Our target is a probable chorismate pyruvate-lyase from Gammaproteobacteria.

Target sequence: MQLNHHLTLALHYRWQPLKQINKQQIPASLWFWLTTSQSITAELKKRGQLTVEVIEDAWGKATPREKRRLSMKPRDAARVRTVLLKVDGRTVIYARSIIPANALRGHWRQVKHLHHKPLGGYLFKHRALKRSPIEVAALPKGLFTNHHTKIWARRSVFQQFGSGILVSEAFFETMA

Starting minibinder: SLYKEASDALSEYAILVDAWRDSGKKSKKLRRKAAKVAKKIKKVSKKIGPSSDFWNAPAAELN

Co-folded model of the target and the binder:
Amino acid sequence: MQLNHHLTLALHYRWQPLKQINKQQIPASLWFWLTTSQSITAELKKRGQLTVEVIEDAWGKATPREKRRLSMKPRDAARVRTVLLKVDGRTVIYARSIIPANALRGHWRQVKHLHHKPLGGYLFKHRALKRSPIEVAALPKGLFTNHHTKIWARRSVFQQFGSGILVSEAFFETMA
Amino acid sequence: SLYKEASDALSEYAILVDAWRDSGKKSKKLRRKAAKVAKKIKKVSKKIGPSSDFWNAPAAELN
């Protein structure tokens, strides 16, 4: 399954504000996940045993539009962390985090020590965090998977003390 | 690979379109370069799979 490459291509692409989406375009089973302000990690744990597979934790692979969303200059370095979230061994979410180098040296420094722990646990421990309005994107059905449904993703910027990270989550049909 | 080609082309396209927009959409040179890269993206996308609004949206940004 080549989902990681296809999802990376989608994440280069157009995002639109959640409030501009026709709800009828979104499967009812995904509406909660795309719209919730609650911890994805906590909600997944209600469904079974949550595990995290780290696919990538590397420098220099943030896209120009990811950098622009974070108000980064094109040459600014960022750490890219990509994980699969699994419930009872089934992959349900592909998650991608873009962490500017200055953020990682500052208030976001503990993210270096996450390893196989979910980022959501860290995010919801910090009351100073502010979250940007949610944006969403869709992949075309049938292009990147053996499934007949679209893969929907959301993203937002989580901000604390003047620095922020970009977090994107794509929801597989196994979520339903 | 084809996916790396698509990713690189999308990155180049984003730089060109954003620079064209920053010029107030006045630079014919940047628009032409972006249009060429958008055509390359469409060609690579045909090799990868079926058409969708995802693969067609680059050209729409130039209007």
């Amino acid at each position: 399954m080549q989902l990681n490459h296809h999802l990376t291509l989608a994440l280069h692409y157009r995002w639109q504000p959640l409030k501009q989406i026709n709800k009828q375009q979104i499967p009812a089973s995904l509406w909660f996940w795309l719209t919730t302000s609650q911890s994805i990690t906590a909600e997944l744990k209600k469904r079974g045993q949550l595990t995290v597979e780290v696919i990538e934790d590397a420098w220099g692979k943030a896209t120009p539009r990811e950098k622009r969303r974070l108000s980064m200059k094109p040459r600014d370095a960022a750490r890219v962390r990509t994980v699969l979230l699994k419930v009872d061994g089934r992959t349900v979410i592909y998650a991608r985090s873009i962490i500017p180098a200055n953020a990682l040296r500052g208030h976001w420094r503990q993210v270096k020590h996450l390893h196989h722990k979910p980022l959501g646990g860290y995010l919801f421990k910090h009351r100073a965090l502010k979250r940007s309005p949610i944006e969403v994107a869709a992949l075309p059905k049938g292009l990147f998977t053996n499934h007949h449904t679209k893969i929907w993703a959301r993203r937002s910027v989580f901000q604390q003390f003047g620095s922020g990270i970009l977090v994107s989550e794509a929801f597989f049909e196994t979520m339903a | 690979s084809l996916y790396k080609e698509a990713s690189d082309a999308l990155s180049e396209y984003a730089i060109l379109v954003d620079a064209w927009r920053d010029s107030g959409k006045k630079s014919k040179k940047l628009r032409r370069k972006a249009a060429k890269v958008a055509k390359k993206i469409k060609k690579v996308s045909k090799k990868i799979g079926p058409s969708s609004d995802f693969w067609n949206a680059p050209a729409a940004e130039l209007n």

Every structure and outcome here is computed rather than measured, and each effect comes from comparing predicted interfaces.

## Mutant 1: I15W

We begin with I15W, in the binder's first helix. The starting design has no reliable placement on the target, so we cannot say what Ile15 touches. With the start as our running best, predicted affinity decreases. The mutant finds no reliable placement either, leaving no contacts to explain the drop.

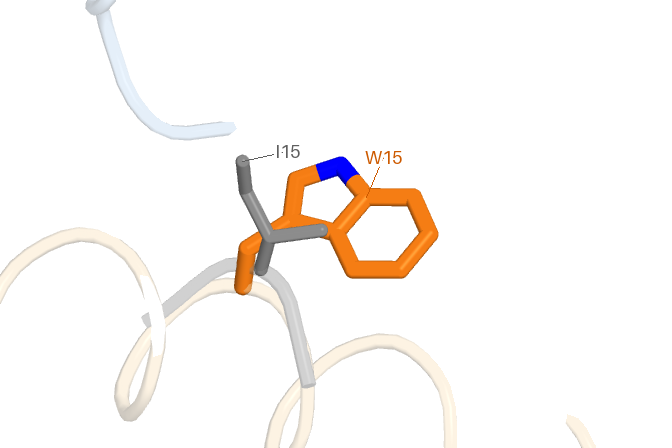
I15W in overlay, with the old side chain gray and the new one orange; target residues, blue in these close-ups, are too distant to appear. Only one of the repeated predictions is pictured each time, with dashes for its possible hydrogen bonds; the description keeps to bonds found in a majority of the models.

## Mutant 2: L10Q

In the same helix, L10Q replaces a leucine, its partners unknown, with polar glutamine. Carrying this swap, the binder is predicted to bind worse than the running best. Its position remains uncertain, so the cause is open.

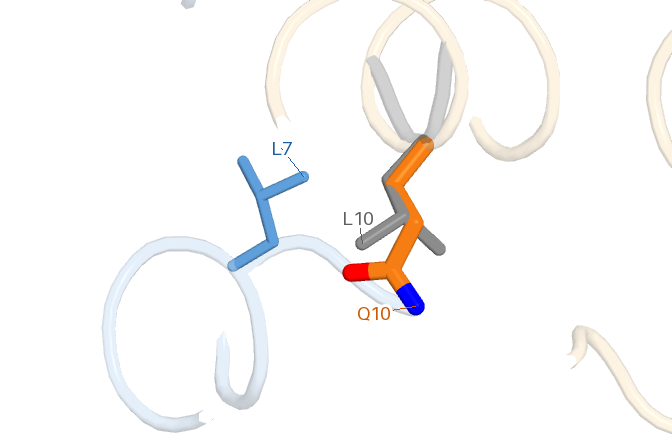
L10Q in overlay, beside the target's Leu7.

## Mutant 3: A6S

A6S adds a hydroxyl to the binder's Ala6, another first-helix residue without dependable contacts. The A6S variant loses affinity in the prediction. Again, no trustworthy complex tells us why, and we keep the starting design.

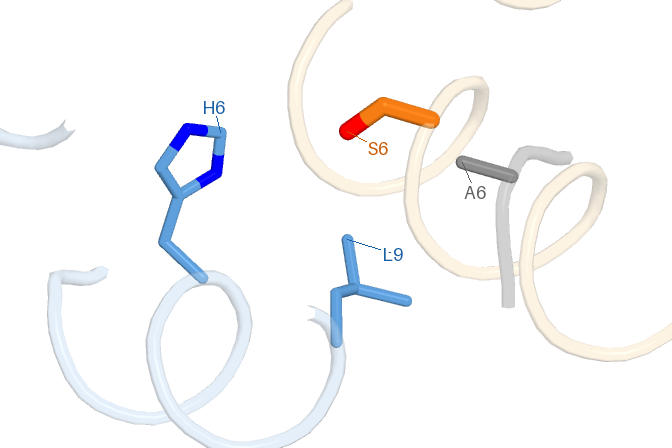
A6S with the target's His6 and Leu9.

## Mutant 4: P58Y

Now to the binder's third helix, where P58Y replaces a proline with no assignable partners. Predicted binding after this swap is far better than that of the running best, and the binder takes up a defined position.

Tyr58 hydrogen-bonds to the backbone of the target's Leu9 and Ala10 and lies against its His12 and Tyr13. A ring for packing, tipped with a hydroxyl, plausibly makes an anchor, and removing proline may also steady the helix. We carry P58Y forward.

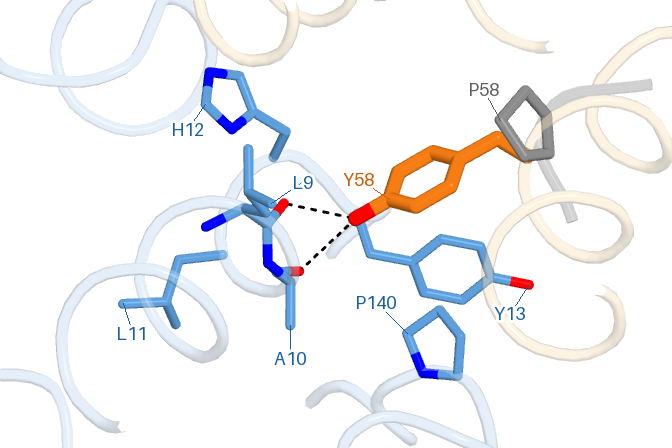
P58Y in overlay, among target residues including Leu9, Ala10, His12 and Tyr13.

## Mutant 5: E61K

E61K reverses a charge in the third helix. The binder's Glu61 rests on the target's Tyr13, hydrogen-bonds to the backbone of its Arg14 and forms a salt bridge with its Arg65. Under this swap, the modelled interface becomes much weaker, and the binder loses its defined position. Lysine cannot keep the salt bridge and is probably repelled by those arginines.

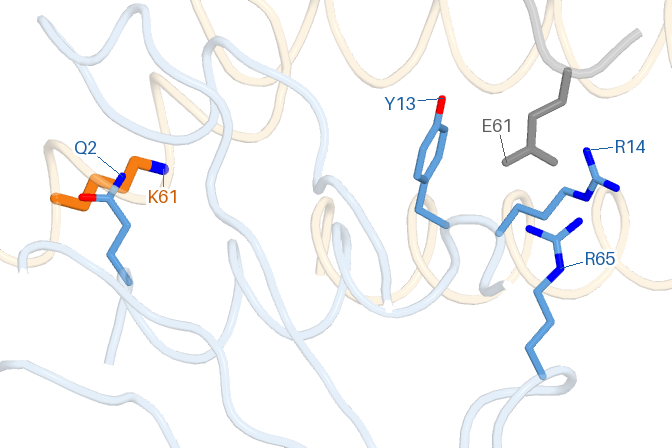
E61K overlaid on the earlier pose, near the target's Tyr13, Arg14 and Arg65.

## Mutant 6: S7W

S7W enlarges a first-helix serine that only grazes the target's Leu9 and His12. Set against the running best, this mutant is predicted to outperform it.

Trp7 spreads across the target's Thr8, His12, Lys61, Ala62 and Thr63, so the broad ring likely covers surface that serine cannot reach. Elsewhere, the binder's Ile48 meets the target's Met1, while its Tyr3 lets go of the target's His6 and its Phe54 leaves the target's Leu9. S7W joins P58Y in the running best.

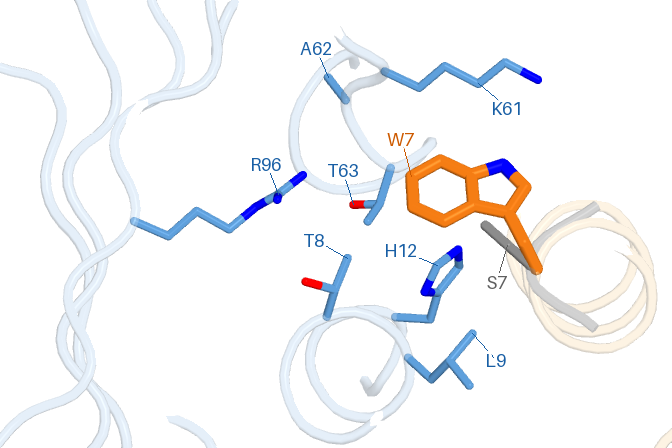
S7W among target residues including Thr8, His12, Lys61, Ala62 and Thr63.

## Mutant 7: E61L

E61L puts a hydrophobic side chain in place of the binder's Glu61, which lies against the target's Tyr13 and Arg14, bonds to the Arg14 backbone and pairs with Arg65. Predicted affinity, relative to the running best, decreases sharply. No dependable pose remains. Leucine brings no positive charge, so simply losing the acid's polar contacts seems enough to do the damage.

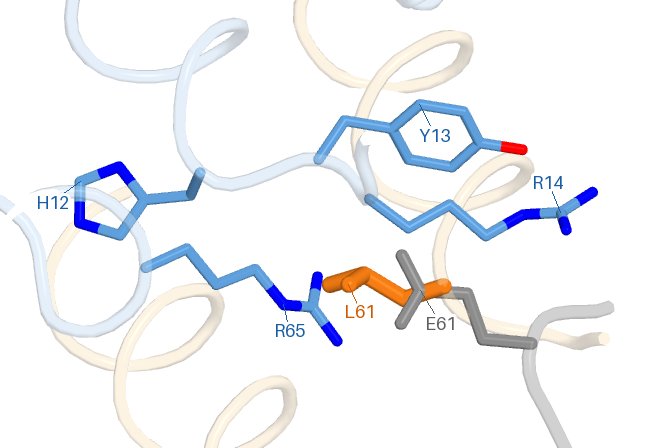
E61L overlaid on the earlier pose, near the target's His12, Tyr13, Arg14 and Arg65.

## Mutant 8: A14T

In the binder's first helix, Ala14 sits against the target's Arg65. Carrying A14T, the binder is expected to bind about as well as the running best.

Thr14 keeps that contact and reaches the target's His12. The binder's Ser51 gains a backbone hydrogen bond with the target's Gly142, but its Lys4 nears the like-charged Lys61 of the target. A small addition apparently fits without net benefit, and we keep alanine.

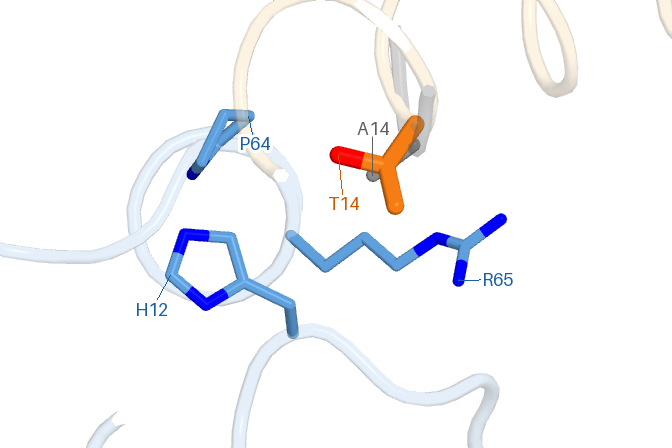
A14T with the target's His12, Pro64 and Arg65.

## Mutant 9: A14Q

A14Q gives that same alanine, next to the target's Arg65, a longer polar side chain. This variant loses a great deal of predicted affinity.

Locally things look attractive: Gln14 touches the target's His12 and Arg65 and hydrogen-bonds to the Arg65 backbone. But the binder's Trp7 loses the target's Ala62, its Ser11 loses a hydrogen bond to His12, and its Ile48 leaves Met1. Its Arg21 also approaches the target's Arg65, positive against positive. Making room for glutamine probably shifts the binder.

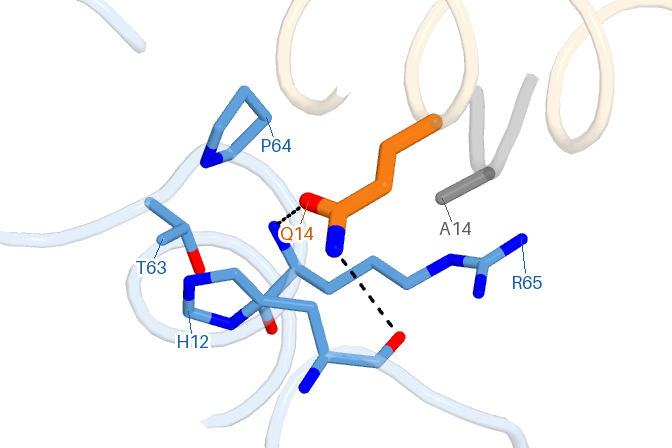
A14Q with the target's His12, Thr63, Pro64 and Arg65.

## Mutant 10: F54E

F54E puts an acid in the third helix, where the binder's Phe54 leans on the target's Leu143. Modelled binding after the swap is far worse than that of the running best, and the placement becomes uncertain. Glutamate likely makes a poor partner for this greasy loop residue, since burying a charge means giving up water.

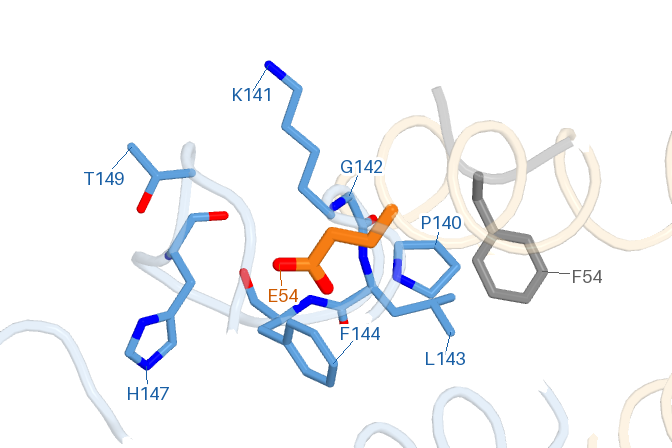
F54E overlaid on the earlier pose, near target residues including Pro140, Lys141, Gly142 and Leu143.

## Mutant 11: L10Y

We return to the binder's Leu10, now seen nestling against the target's Leu9 and His12. Under L10Y, the predicted interface becomes much weaker.

Tyr10 touches the same residues, while the binder's Asp18 gains contact with the target's Arg68 and its Ile48 loses Met1. These changes hardly explain so large a drop. With glutamine also unfavorable, albeit in the starting design, the site may need leucine's shape and nonpolar character together.

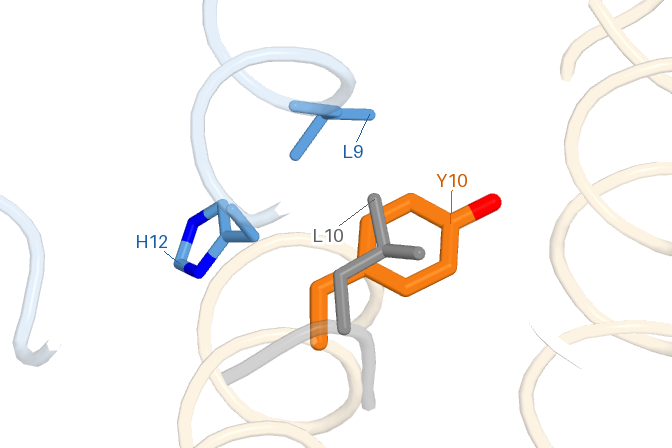
L10Y with the target's Leu9 and His12.

## Mutant 12: P50Y

P50Y falls in the loop before the binder's third helix, where Pro50 makes no consistent contact with the target. In the predicted standing, this mutant comes out ahead of the running best.

Tyr50 hydrogen-bonds to the target's His6 and packs against both His6 and Leu143, although the binder's Ser51 slips off the target's Gly142. Tyrosine seems to turn an idle position into a bridge between the target's opening helix and a loop far away in sequence. We keep P50Y alongside S7W and P58Y.

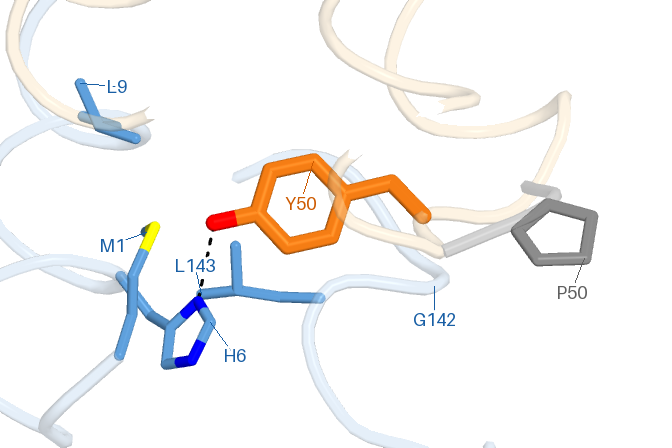
P50Y in overlay, with the target's Met1, His6, Leu9, Gly142 and Leu143.

## Mutant 13: Y58H

Y58H exchanges one ring for another. The binder's Tyr58 now hydrogen-bonds to the target's backbone at Leu9, Ala10 and Tyr13, and lies against its His12, Tyr13 and Pro140. With the running best as reference, computed affinity decreases steeply. The binder no longer settles reliably. Histidine is shorter and lacks the hydroxyl, so it probably cannot reach that backbone while filling the same space.

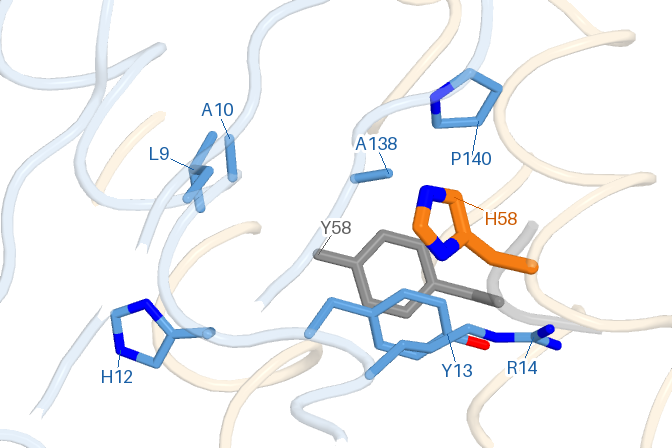
Y58H among target residues including Leu9, Ala10, His12, Tyr13 and Pro140.

## Mutant 14: A14L

A14L brings hydrophobic bulk to the binder's Ala14, still resting on the target's Arg65. Carrying it, the binder is predicted to bind far worse than the running best, and has no convincing pose. Threonine is tolerated here while polar glutamine and nonpolar leucine are not, which suggests a limit on size.

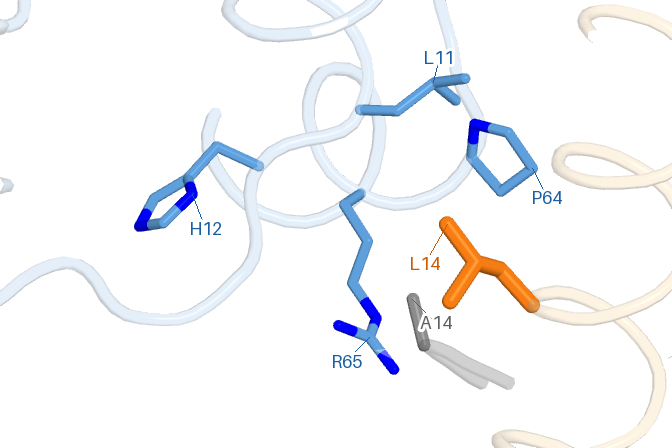
A14L with the target's Leu11, His12, Pro64 and Arg65.

## Mutant 15: E61P

With E61P we revisit the binder's Glu61, packed against the target's Tyr13 and Arg14 and salt-bridged to its Arg65. The variant suffers a large loss of predicted affinity, and its placement is unresolved. Proline may distort the helix, but what it shares with lysine and leucine is the missing negative charge, the likeliest common cause.

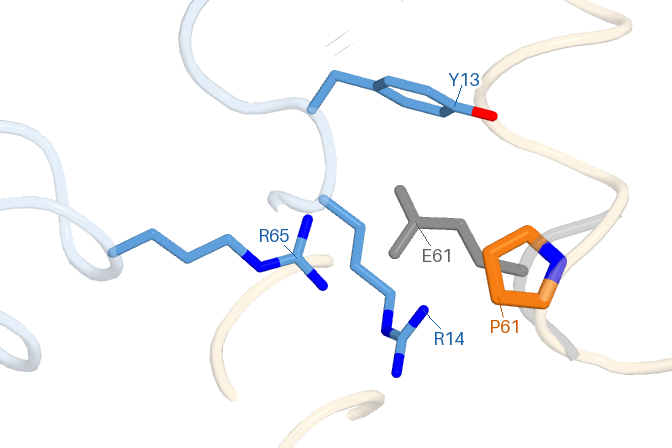
E61P overlaid on the earlier pose, near the target's Tyr13, Arg14 and Arg65.

## Mutant 16: D22Q

D22Q neutralizes the binder's Asp22, a first-helix residue that forms a salt bridge with the target's Arg68. Expected binding after the swap is much worse than that of the running best. The model cannot place this mutant with confidence. Glutamine can still hydrogen-bond, so the charge pairing itself probably matters.

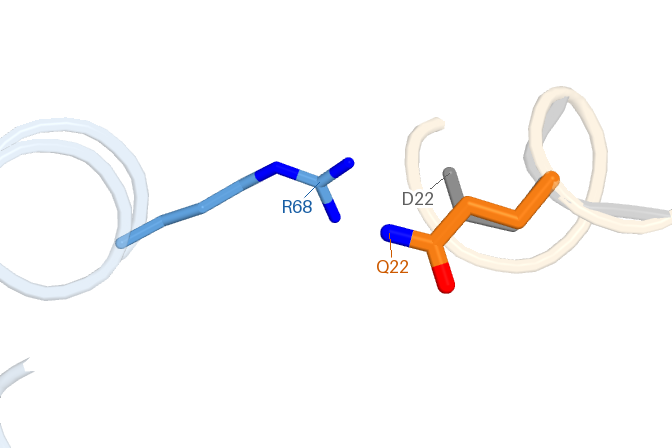
D22Q overlaid on the earlier pose, near the target's Arg68.

## Mutant 17: A6D

A6D introduces an acid where the binder's Ala6 meets the target's Leu9. Under this swap, the computed interface becomes far weaker.

Asp6 still touches Leu9, but the target's Tyr13 loses its backbone hydrogen bond with the binder's Tyr58 and its packing with the binder's Glu61. A polar group beside leucine may unsettle the fit, which would agree with the earlier serine result, though that mutant has no reliable pose.

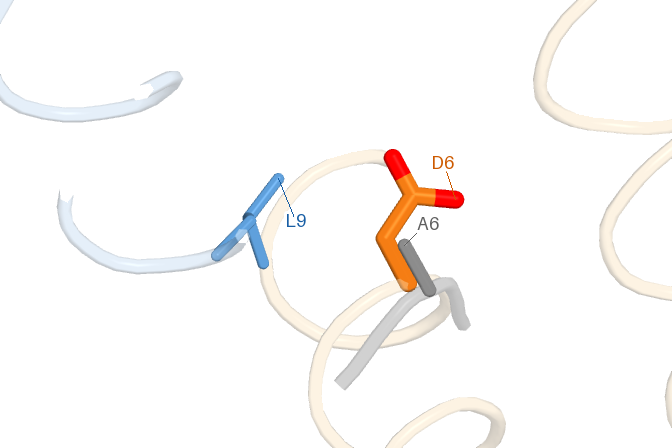
A6D beside the target's Leu9.

## What this target wants

The best design overall carries S7W + P50Y + P58Y. It is predicted to bind far better than the start, through a confidently modelled interface.

Final sequence: SLYKEAWDALSEYAILVDAWRDSGKKSKKLRRKAAKVAKKIKKVSKKIGYSSDFWNAYAAELN

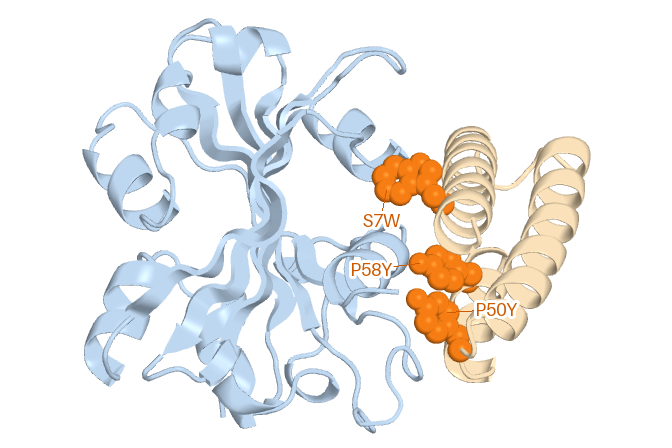
The final complex, with the target pale blue, the binder pale orange and the side chains that differ from the start as orange spheres.

The predictions favor aromatic anchors on the binder. Tyr58 matters most clearly, bonding to the target's backbone at Leu9, Ala10 and Tyr13, and histidine is no substitute. Trp7 covers the surface between the target's Thr8, His12 and Lys61 to Thr63. Tyr50 links the target's His6 and Leu143, while the binder's Phe54 supplies nonpolar packing against Pro140 and Leu143.

They also favor acids facing the target's arginines: the binder's Glu61 for Arg65 and its Asp22 for Arg68. The binder's Asp18 pairs with Arg65 too, though no mutant tests it.

Along the binder's first helix, the predictions prefer a close fit, with alanine at position 6, leucine at 10, and alanine or threonine at 14. They argue against longer side chains at 14, tyrosine at 10, acids facing the target's Leu9 or Leu143, and removing the charge at binder positions 22 or 61.